A nanobody against a DUF503 domain-containing protein

A histidine on one of the target's strands, its ring able both to pack and to hydrogen-bond, marks this site on a DUF503 domain-containing protein from a Chloroflexota bacterium. Nearby lie an acidic helix and a glycine-rich loop. Every structure and every change in binding described here comes from computation, not measurement.

Target sequence: MVVGTCELIFQLPENHSLKGKRQVSRSIVQQIRNRFNVSVAEVAALDRWQILSIGVTCATNDSRHANEVMSKVVDFAEDHNGGAVLHQHHIEILST

Starting nanobody (VHH): QVQLVESGGGLVQPGGSLRLSCVASGFTFSRRSMNWFRQAPGKEREFVAGVEGRSGYTYYADSVKGRFTVSRDDAKNTVYLQMNSLKPEDTGVYYCKRYDRDRGVSLWGQGTQVTVSS

Here is the predicted structure of the unmutated complex.
């Protein structure tokens, strides 16, 4: 079994509250979920209102496919315009 | 290796204008979003304006909306920040930033000083 993972770290420069962050988080999570066959959630920095950490995973039998899916998720995150600016990402492909 | 070099900073009176440039070199074929940040002494770096690479959509901090305009010239690998109606609170070092996809982190320029003083 191959597991693809991606961590996305966004800055939220115009966000002034945890409520506002949750709205941006829900939007990003839903957009990723709608476009890609992946599991996705906010995974860290829950008390930070200007930083958003999103975790993304997929399960497959093909490491090339896992990397391709995660790379496309990063493409989406780089071009996102909903008040979130991609700051950092990390992809990891794990064989089990 | 990708490098970002800002220019166009200077001393200007309140109500004045400046145009900043950020030139990218070592640029890959992929278009990427570009952002302007600024940092006043003793303060954290703050977002100013950004432009998306593919769509060209622009977005601005509330403090600069209506006064600043970001634009890009992909043929010259350059992003501009037109700053009008400048205020003393706009004083700081202005940085351009892009995402470095290969390293998975942000790449920053060296910065250009903007001083708004009477």
């Amino acid at each position: 079994m191959v597991v693809g993972t991606c961590e996305l770290i966004f800055q939220l420069p115009e966000n002034h509250s945890l409520k506002g962050k949750r709205q941006v988080s829900r939007s990003i999570v839903q957009q990723i979920r709608n476009r890609f066959n992946v599991s996705v959630a906010e995974v860290a920095a829950l008390d930070r209102w200007q930083i958003l950490s999103i975790g993304v995973t997929c399960a497959t039998n093909d490491s090339r496919h896992a990397n391709e899916v995660m790379s496309k998720v990063v493409d989406f995150a780089e071009d996102h315009n909903g008040g979130a600016v991609l700051h950092q990402h990390h992809i990891e492909i794990l064989s089990t | 290796q990708v490098q970002l070099v800002e220019s166009g900073g200077g001393l200007v009176q309140p109500g004045g204008s400046l145009r900043l440039s950020c030139v990218a070199s070592g640029f890959t074929f992929s278009r990427r979003s570009m952002n302007w940040f600024r940092q006043a002494p003793g303060k954290e770096r703050e977002f100013v304006a950004g432009v998306e690479g593919r769509s060209g959509y622009t977005y601005y901090a509330d403090s600069v909306k209506g006064r600043f305009t970001v634009s890009r010239d992909d043929a010259k690998n350059t992003v501009y920040l037109q700053m009008n109606s400048l205020k003393p609170e706009d004083t700081g070092v202005y940085y351009c930033k892009r995402y470095d996809r290969d390293r998975g982190v942000s790449l920053w320029g060296q910065g250009t000083q903007v001083t708004v003083s009477s």

Numbering runs sequentially along each chain rather than by an antibody scheme. At the start, the binder's CDR3 lies against the target's strand at His87 to His89, its arginines pair with the target's Asp75, Glu78 and Asp79, and its framework reaches the target's Pro13 and Glu14. Each mutant is built on and compared with the baseline, the best design so far. All substitutions are in the binder.

1. Y99T, in CDR3, underperforms in silico. Tyr99 packs against the target's Glu78 and Leu86 through His89, and hydrogen-bonds to the backbone and side chain of His89. The mutant has no reliable pose; threonine is probably too short to span helix and strand.

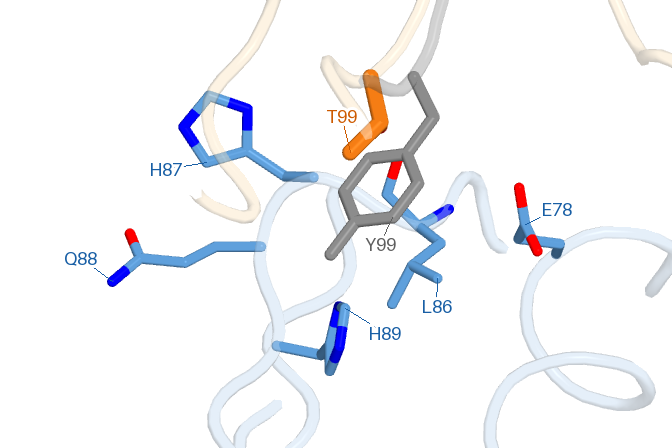
Y99T overlaid on the baseline pose near target Glu78 and His89, with the old side chain gray, the new one orange and target residues blue. Dashes in these pictures mark polar contacts in a single prediction; the description keeps to bonds found in a majority of the models.

2. Y99F is predicted to diminish binding. Phenylalanine keeps the ring but lacks the hydroxyl, and the complex cannot be placed with confidence. This suggests that tyrosine's hydrogen bonding to the target's His89 matters alongside its packing.

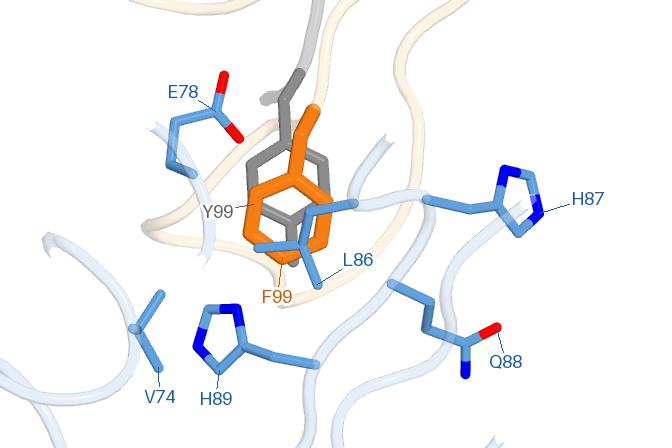
Y99F among target Glu78, Leu86 and His89.

3. With R32G and S33A in CDR1 and E52L and Y57S in CDR2, the modelled interaction gets weaker. In the baseline, Arg32 forms a salt bridge with the target's Glu78, Ser33 grazes it, and Glu52 and Tyr57 rest on the target's Asn81. The new pose is uncertain, and no single substitution can be blamed.

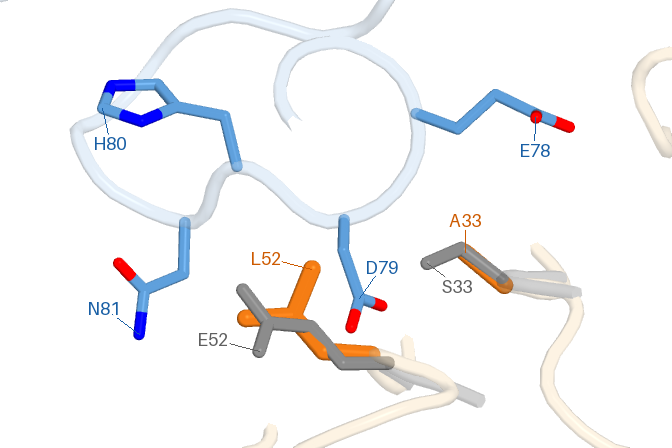
E52L and S33A overlaid on the baseline pose beside target Glu78 to Asn81.

4. K97I, at the base of CDR3, leaves predicted binding about the same. Lys97 only brushes the target's Gln11 and Val85 to His87, so there may be little to lose. Isoleucine's contacts are unclear because its pose is unreliable, and the baseline stays.

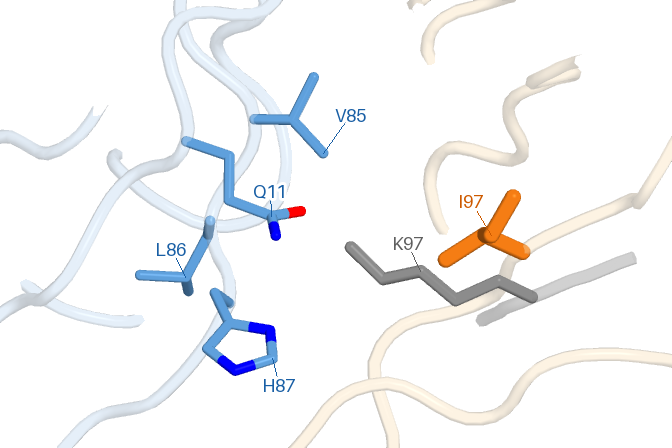
K97I near target Gln11, Val85, Leu86 and His87.

5. K97R outperforms by a wide margin in silico and becomes the baseline. Arginine hydrogen-bonds to the backbone of the target's Leu86, which lysine hardly touched. Its longer reach and broad guanidinium group probably suit the strand's backbone. The gain comes even though binder residues 101, 104 and 106 give up hydrogen bonds.

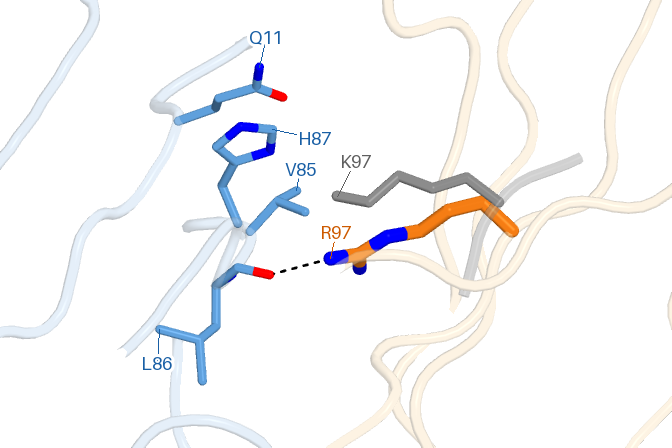
K97R beside target Val85, Leu86 and His87.

6. G53K, in CDR2, weakens the modelled interaction. Glycine has no steady contact, whereas lysine forms salt bridges with the target's Asp75 and Glu78 and a backbone hydrogen bond to Asp79. However, the binder's Glu52, Tyr57 and Tyr59 lose contacts with the target's Gly82 and Gly83, which may outweigh the new charge pairs.

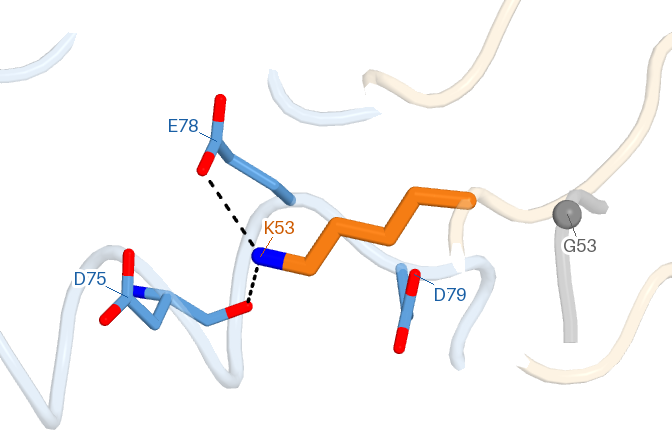
G53K facing target Asp75, Glu78 and Asp79.

7. G104L, in CDR3, is predicted to diminish binding sharply. Gly104 skims the target's His87 to His89, and leucine yields no dependable pose. A bulky side chain may crowd the strand, or the loop may need glycine's flexibility.

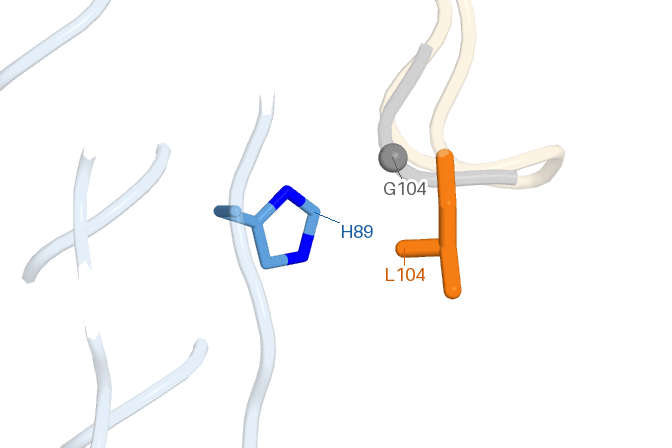
G104L next to target His89.

8. E52S, in CDR2, underperforms in silico. Glu52 hydrogen-bonds to the backbone of the target's Gly82, while serine only brushes Asp79 and Asn81. The binder's Tyr57 and Tyr59 also slip off the target's Gly82 and Gly83, so glutamate's reach seems to help secure this loop.

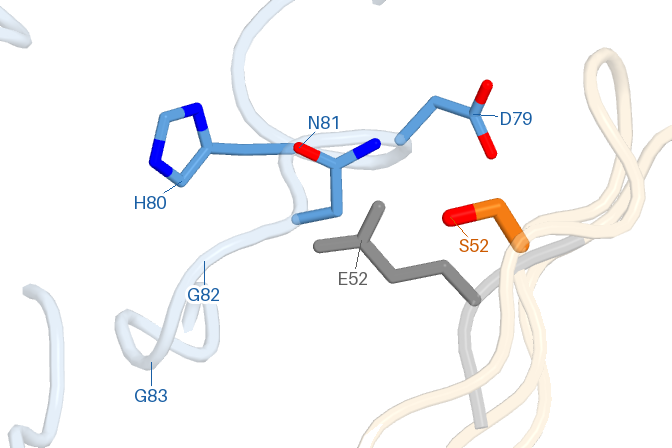
E52S beside the target stretch from Asp79 to Gly83.

9. Combining Y59G in CDR2 with Y99I, R101Y and G104P in CDR3 makes the modelled interaction much weaker. The mutant gives up Tyr59, which packs on the target's Glu14 and Gly83, and Arg101, which pairs with the acidic helix. It also alters two positions already found sensitive. No trustworthy pose emerges, and the effects cannot be separated.

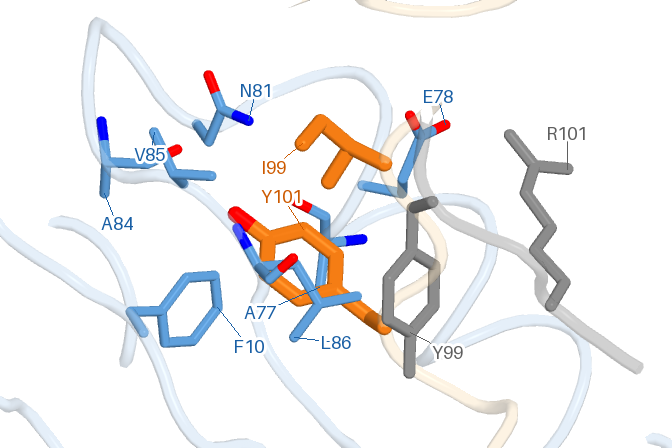
R101Y and Y99I overlaid on the baseline pose near target Glu78, Val85 and Leu86.

10. R101S, in CDR3, is predicted to boost binding and is carried forward. Salt bridges to the target's Asp75, Glu78 and Asp79 give way to a serine hydrogen bond with Asp75. Meanwhile the binder's Arg32 pairs with Asp75, and the backbone of its Ser33 bonds to Glu78 and Asp79. In this setting, the smaller residue may let CDR1 settle against the helix.

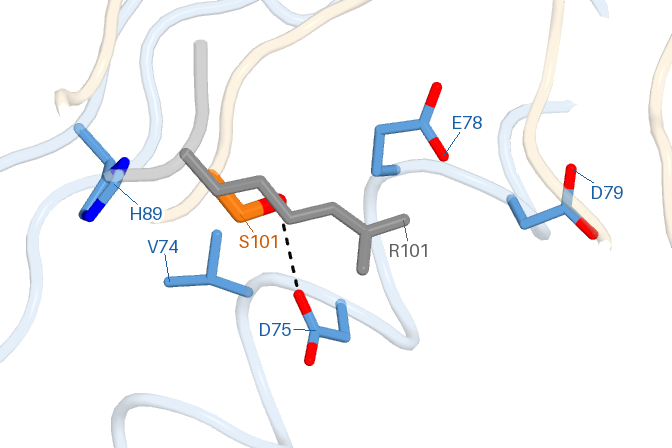
R101S near target Asp75, Glu78 and Asp79.

11. G53K, now on the Ser101 baseline, underperforms badly in silico. Gly53 already makes a backbone hydrogen bond to the target's Asp79, and lysine adds nothing to it. The binder's Ser33 loses bonds to the target's Asp79 and Asn81, and its Glu52 stops packing on Asn81. Here lysine apparently unsettles its neighbors.

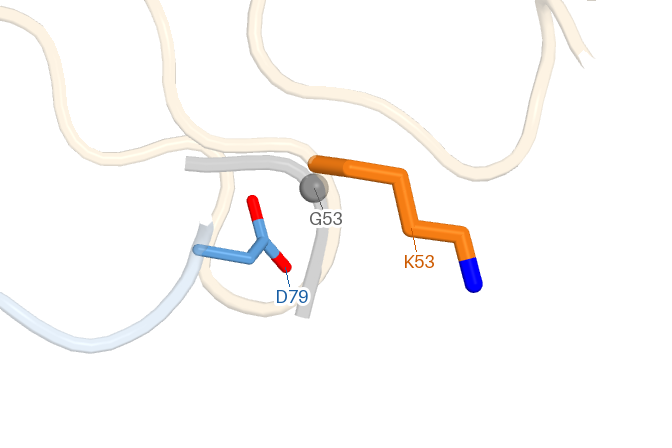
G53K beside target Asp79.

12. With R54W in CDR2, the modelled interaction gets stronger, giving a new baseline. Tryptophan loses arginine's hydrogen bond to the target's His80 but still packs on it, and bonds backbone to backbone with Asp79. A broad aromatic ring plausibly suits the histidine better. The binder's Arg32 also gains a salt bridge with Asp79.

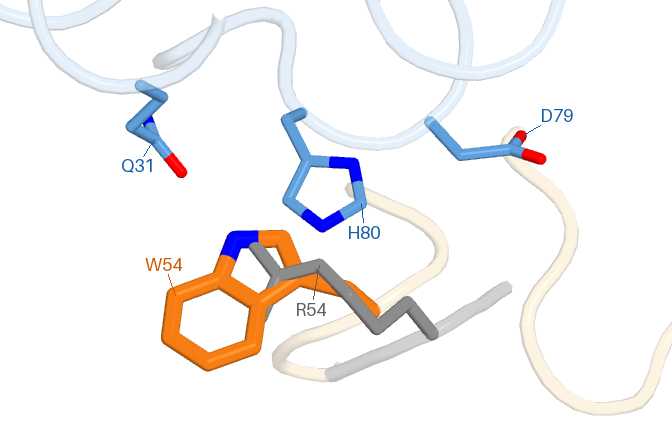
R54W near target Gln31, Asp79 and His80.

13. R32G, G53K, Y57N and S101R, spread over all three CDRs, together outperform in silico and are all kept. Gly32 forfeits the salt bridge to the target's Asp79, while Lys53 bonds to that residue through its backbone. Position 57 has no steady contact before or after. Arg101 packs on the target's Val74 and pairs with Asp75. Removing Arg32 may make room for the other cations, which would explain why Lys53 is now tolerated, but no substitution can be credited alone.

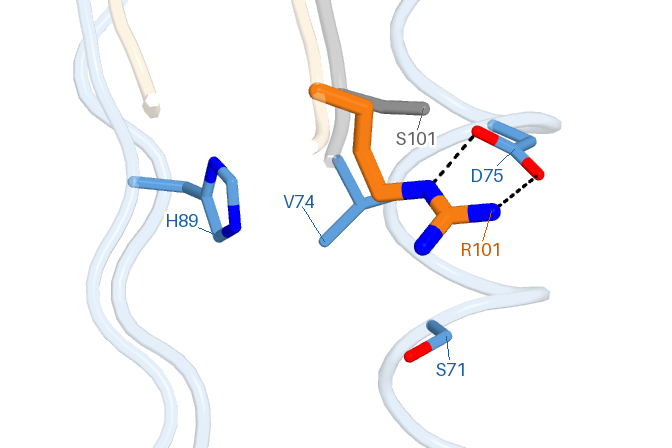
S101R among target Ser71, Val74, Asp75 and His89.

14. K53R, in CDR2, makes no clear difference to the modelled interaction, so lysine stays. Both residues hydrogen-bond to the target's Asp79 through their backbone, a contact that either side chain allows.

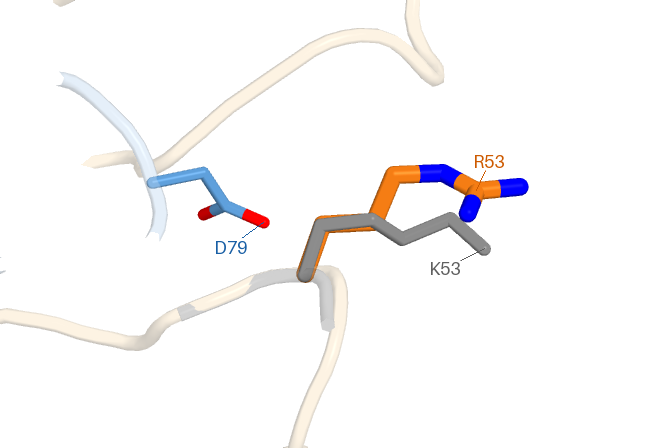
K53R beside target Asp79.

15. S33R, in CDR1, is predicted to diminish binding greatly. Ser33 bonds to the target's Glu78 and Asp79 through its backbone, and to Asp79 and Asn81 through its hydroxyl. Arginine keeps some of this and reaches the backbone of the target's Gly82 and Ala84, but the binder's Glu52 loses its hold on Asn81. The spot seems too tight for a long side chain.

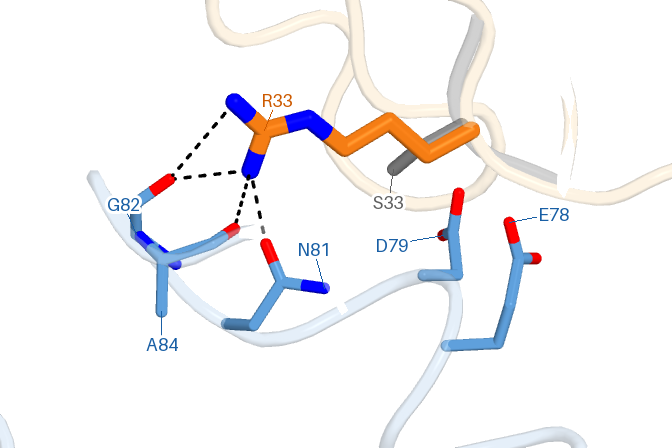
S33R among target Glu78, Asp79, Asn81, Gly82 and Ala84.

16. G104R, in CDR3, underperforms in silico. Arginine packs on the target's His89, which glycine only skims, while the binder's Glu52 loses its packing on the target's Asn81. The contacts do not fully explain the loss, though as with leucine, the loop may accommodate a large side chain poorly.

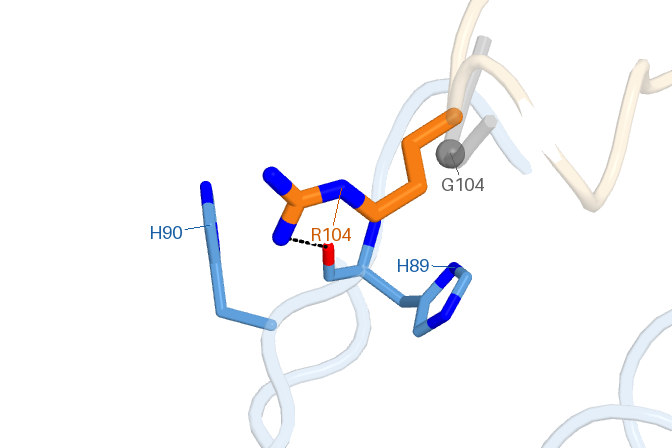
G104R near target His89 and His90.

17. With N35Y in CDR1, Y59L in CDR2, and Y99L and R101K in CDR3, the modelled interaction gets far weaker. Tyr35 gains packing on the target's Val85, and Lys101 pairs with Asp75 and Glu78. However, Leu59 no longer covers the target's Gly82, and Leu99 loses the hydrogen bonds to His89 and the packing on His87 and Gln88. The earlier mutants make Y99L a suspect, but it is not isolated here.

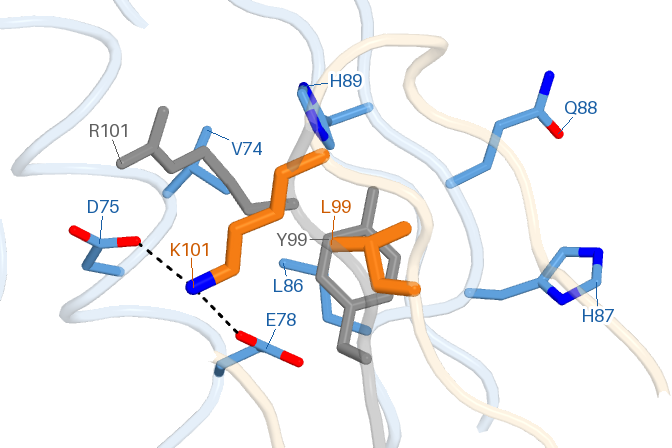
Y99L and R101K among target Asp75, Glu78 and Leu86 to His89.

18. R101S, on the current baseline, performs about equally in silico, and arginine stays. A hydrogen bond to the target's Asp75 replaces the salt bridge and the packing on Val74. Either polar contact appears adequate, so S101R is unlikely to explain the gain in mutant 13 by itself.

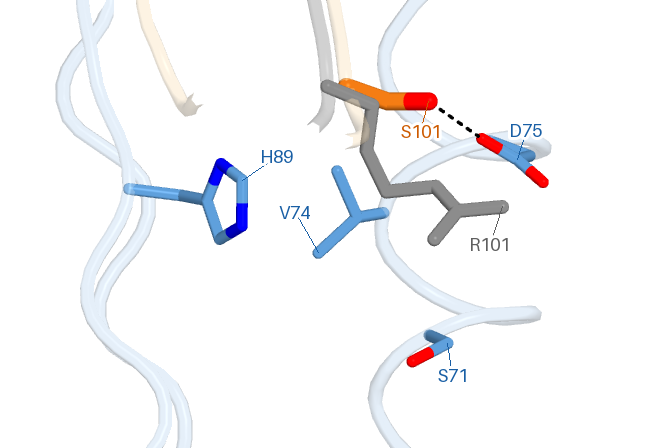
R101S near target Ser71, Val74, Asp75 and His89.

19. S33G, in CDR1, is predicted to diminish binding steeply. Glycine retains backbone bonds to the target's Glu78 and Asp79 but loses the hydroxyl's bonds to Asp79 and Asn81. The binder's Glu52 also ends up close to the like-charged Asp79. Taken with S33R, this points to a need for a small polar side chain.

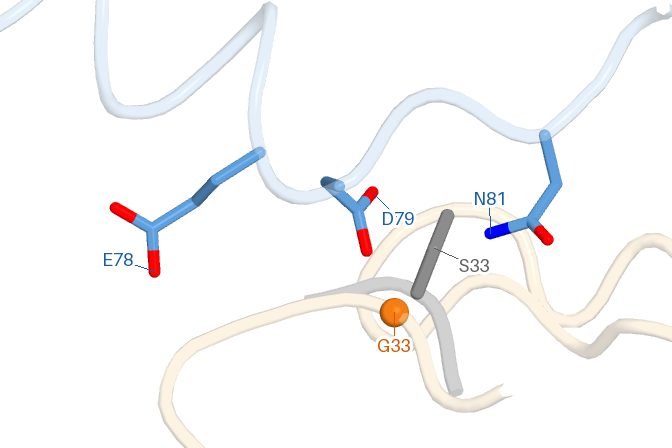
S33G beside target Glu78, Asp79 and Asn81.

The best design is mutant 13, which differs from the start by R32G, G53K, R54W, Y57N and K97R. It far outperforms the starting nanobody in silico, and its interface is modelled with confidence.

Final nanobody: QVQLVESGGGLVQPGGSLRLSCVASGFTFSRGSMNWFRQAPGKEREFVAGVEKWSGNTYYADSVKGRFTVSRDDAKNTVYLQMNSLKPEDTGVYYCRRYDRDRGVSLWGQGTQVTVSS

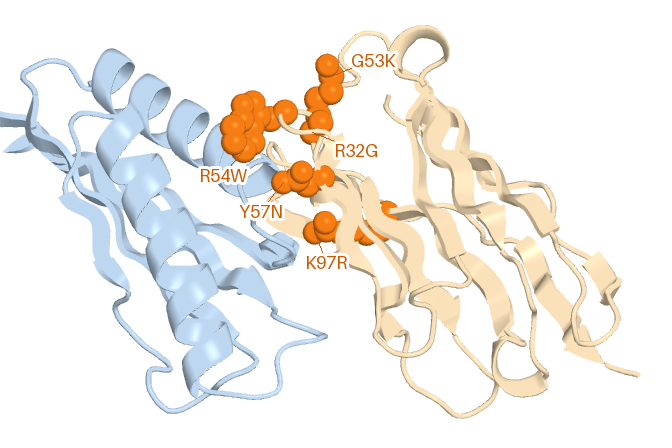
The whole final complex, with the target pale blue, the binder pale orange and the side chains that differ from the start as orange spheres.

Along the target's strand, the predictions favor a binder with tyrosine at 99 to pack and hydrogen-bond at His89, arginine at 97 to reach the Leu86 backbone, and glycine at 104. Around the end of the target's helix, they favor serine at 33 for Asp79 and Asn81, glutamate at 52 for the Asn81 and Gly82 backbone, and tryptophan at 54 against His80. In the final model, the binder's Tyr59 and Phe47 add packing on the target's loops, though neither is tested alone. Position 101 accepts serine or arginine opposite the target's Asp75.

The predictions argue against removing the hydroxyl at 33 or 99, shortening 52, and placing bulk at 33 or 104. They also argue against adding positive charge simply because the helix is acidic: lysine at 53 is unfavorable on its own and is tolerated only alongside other substitutions.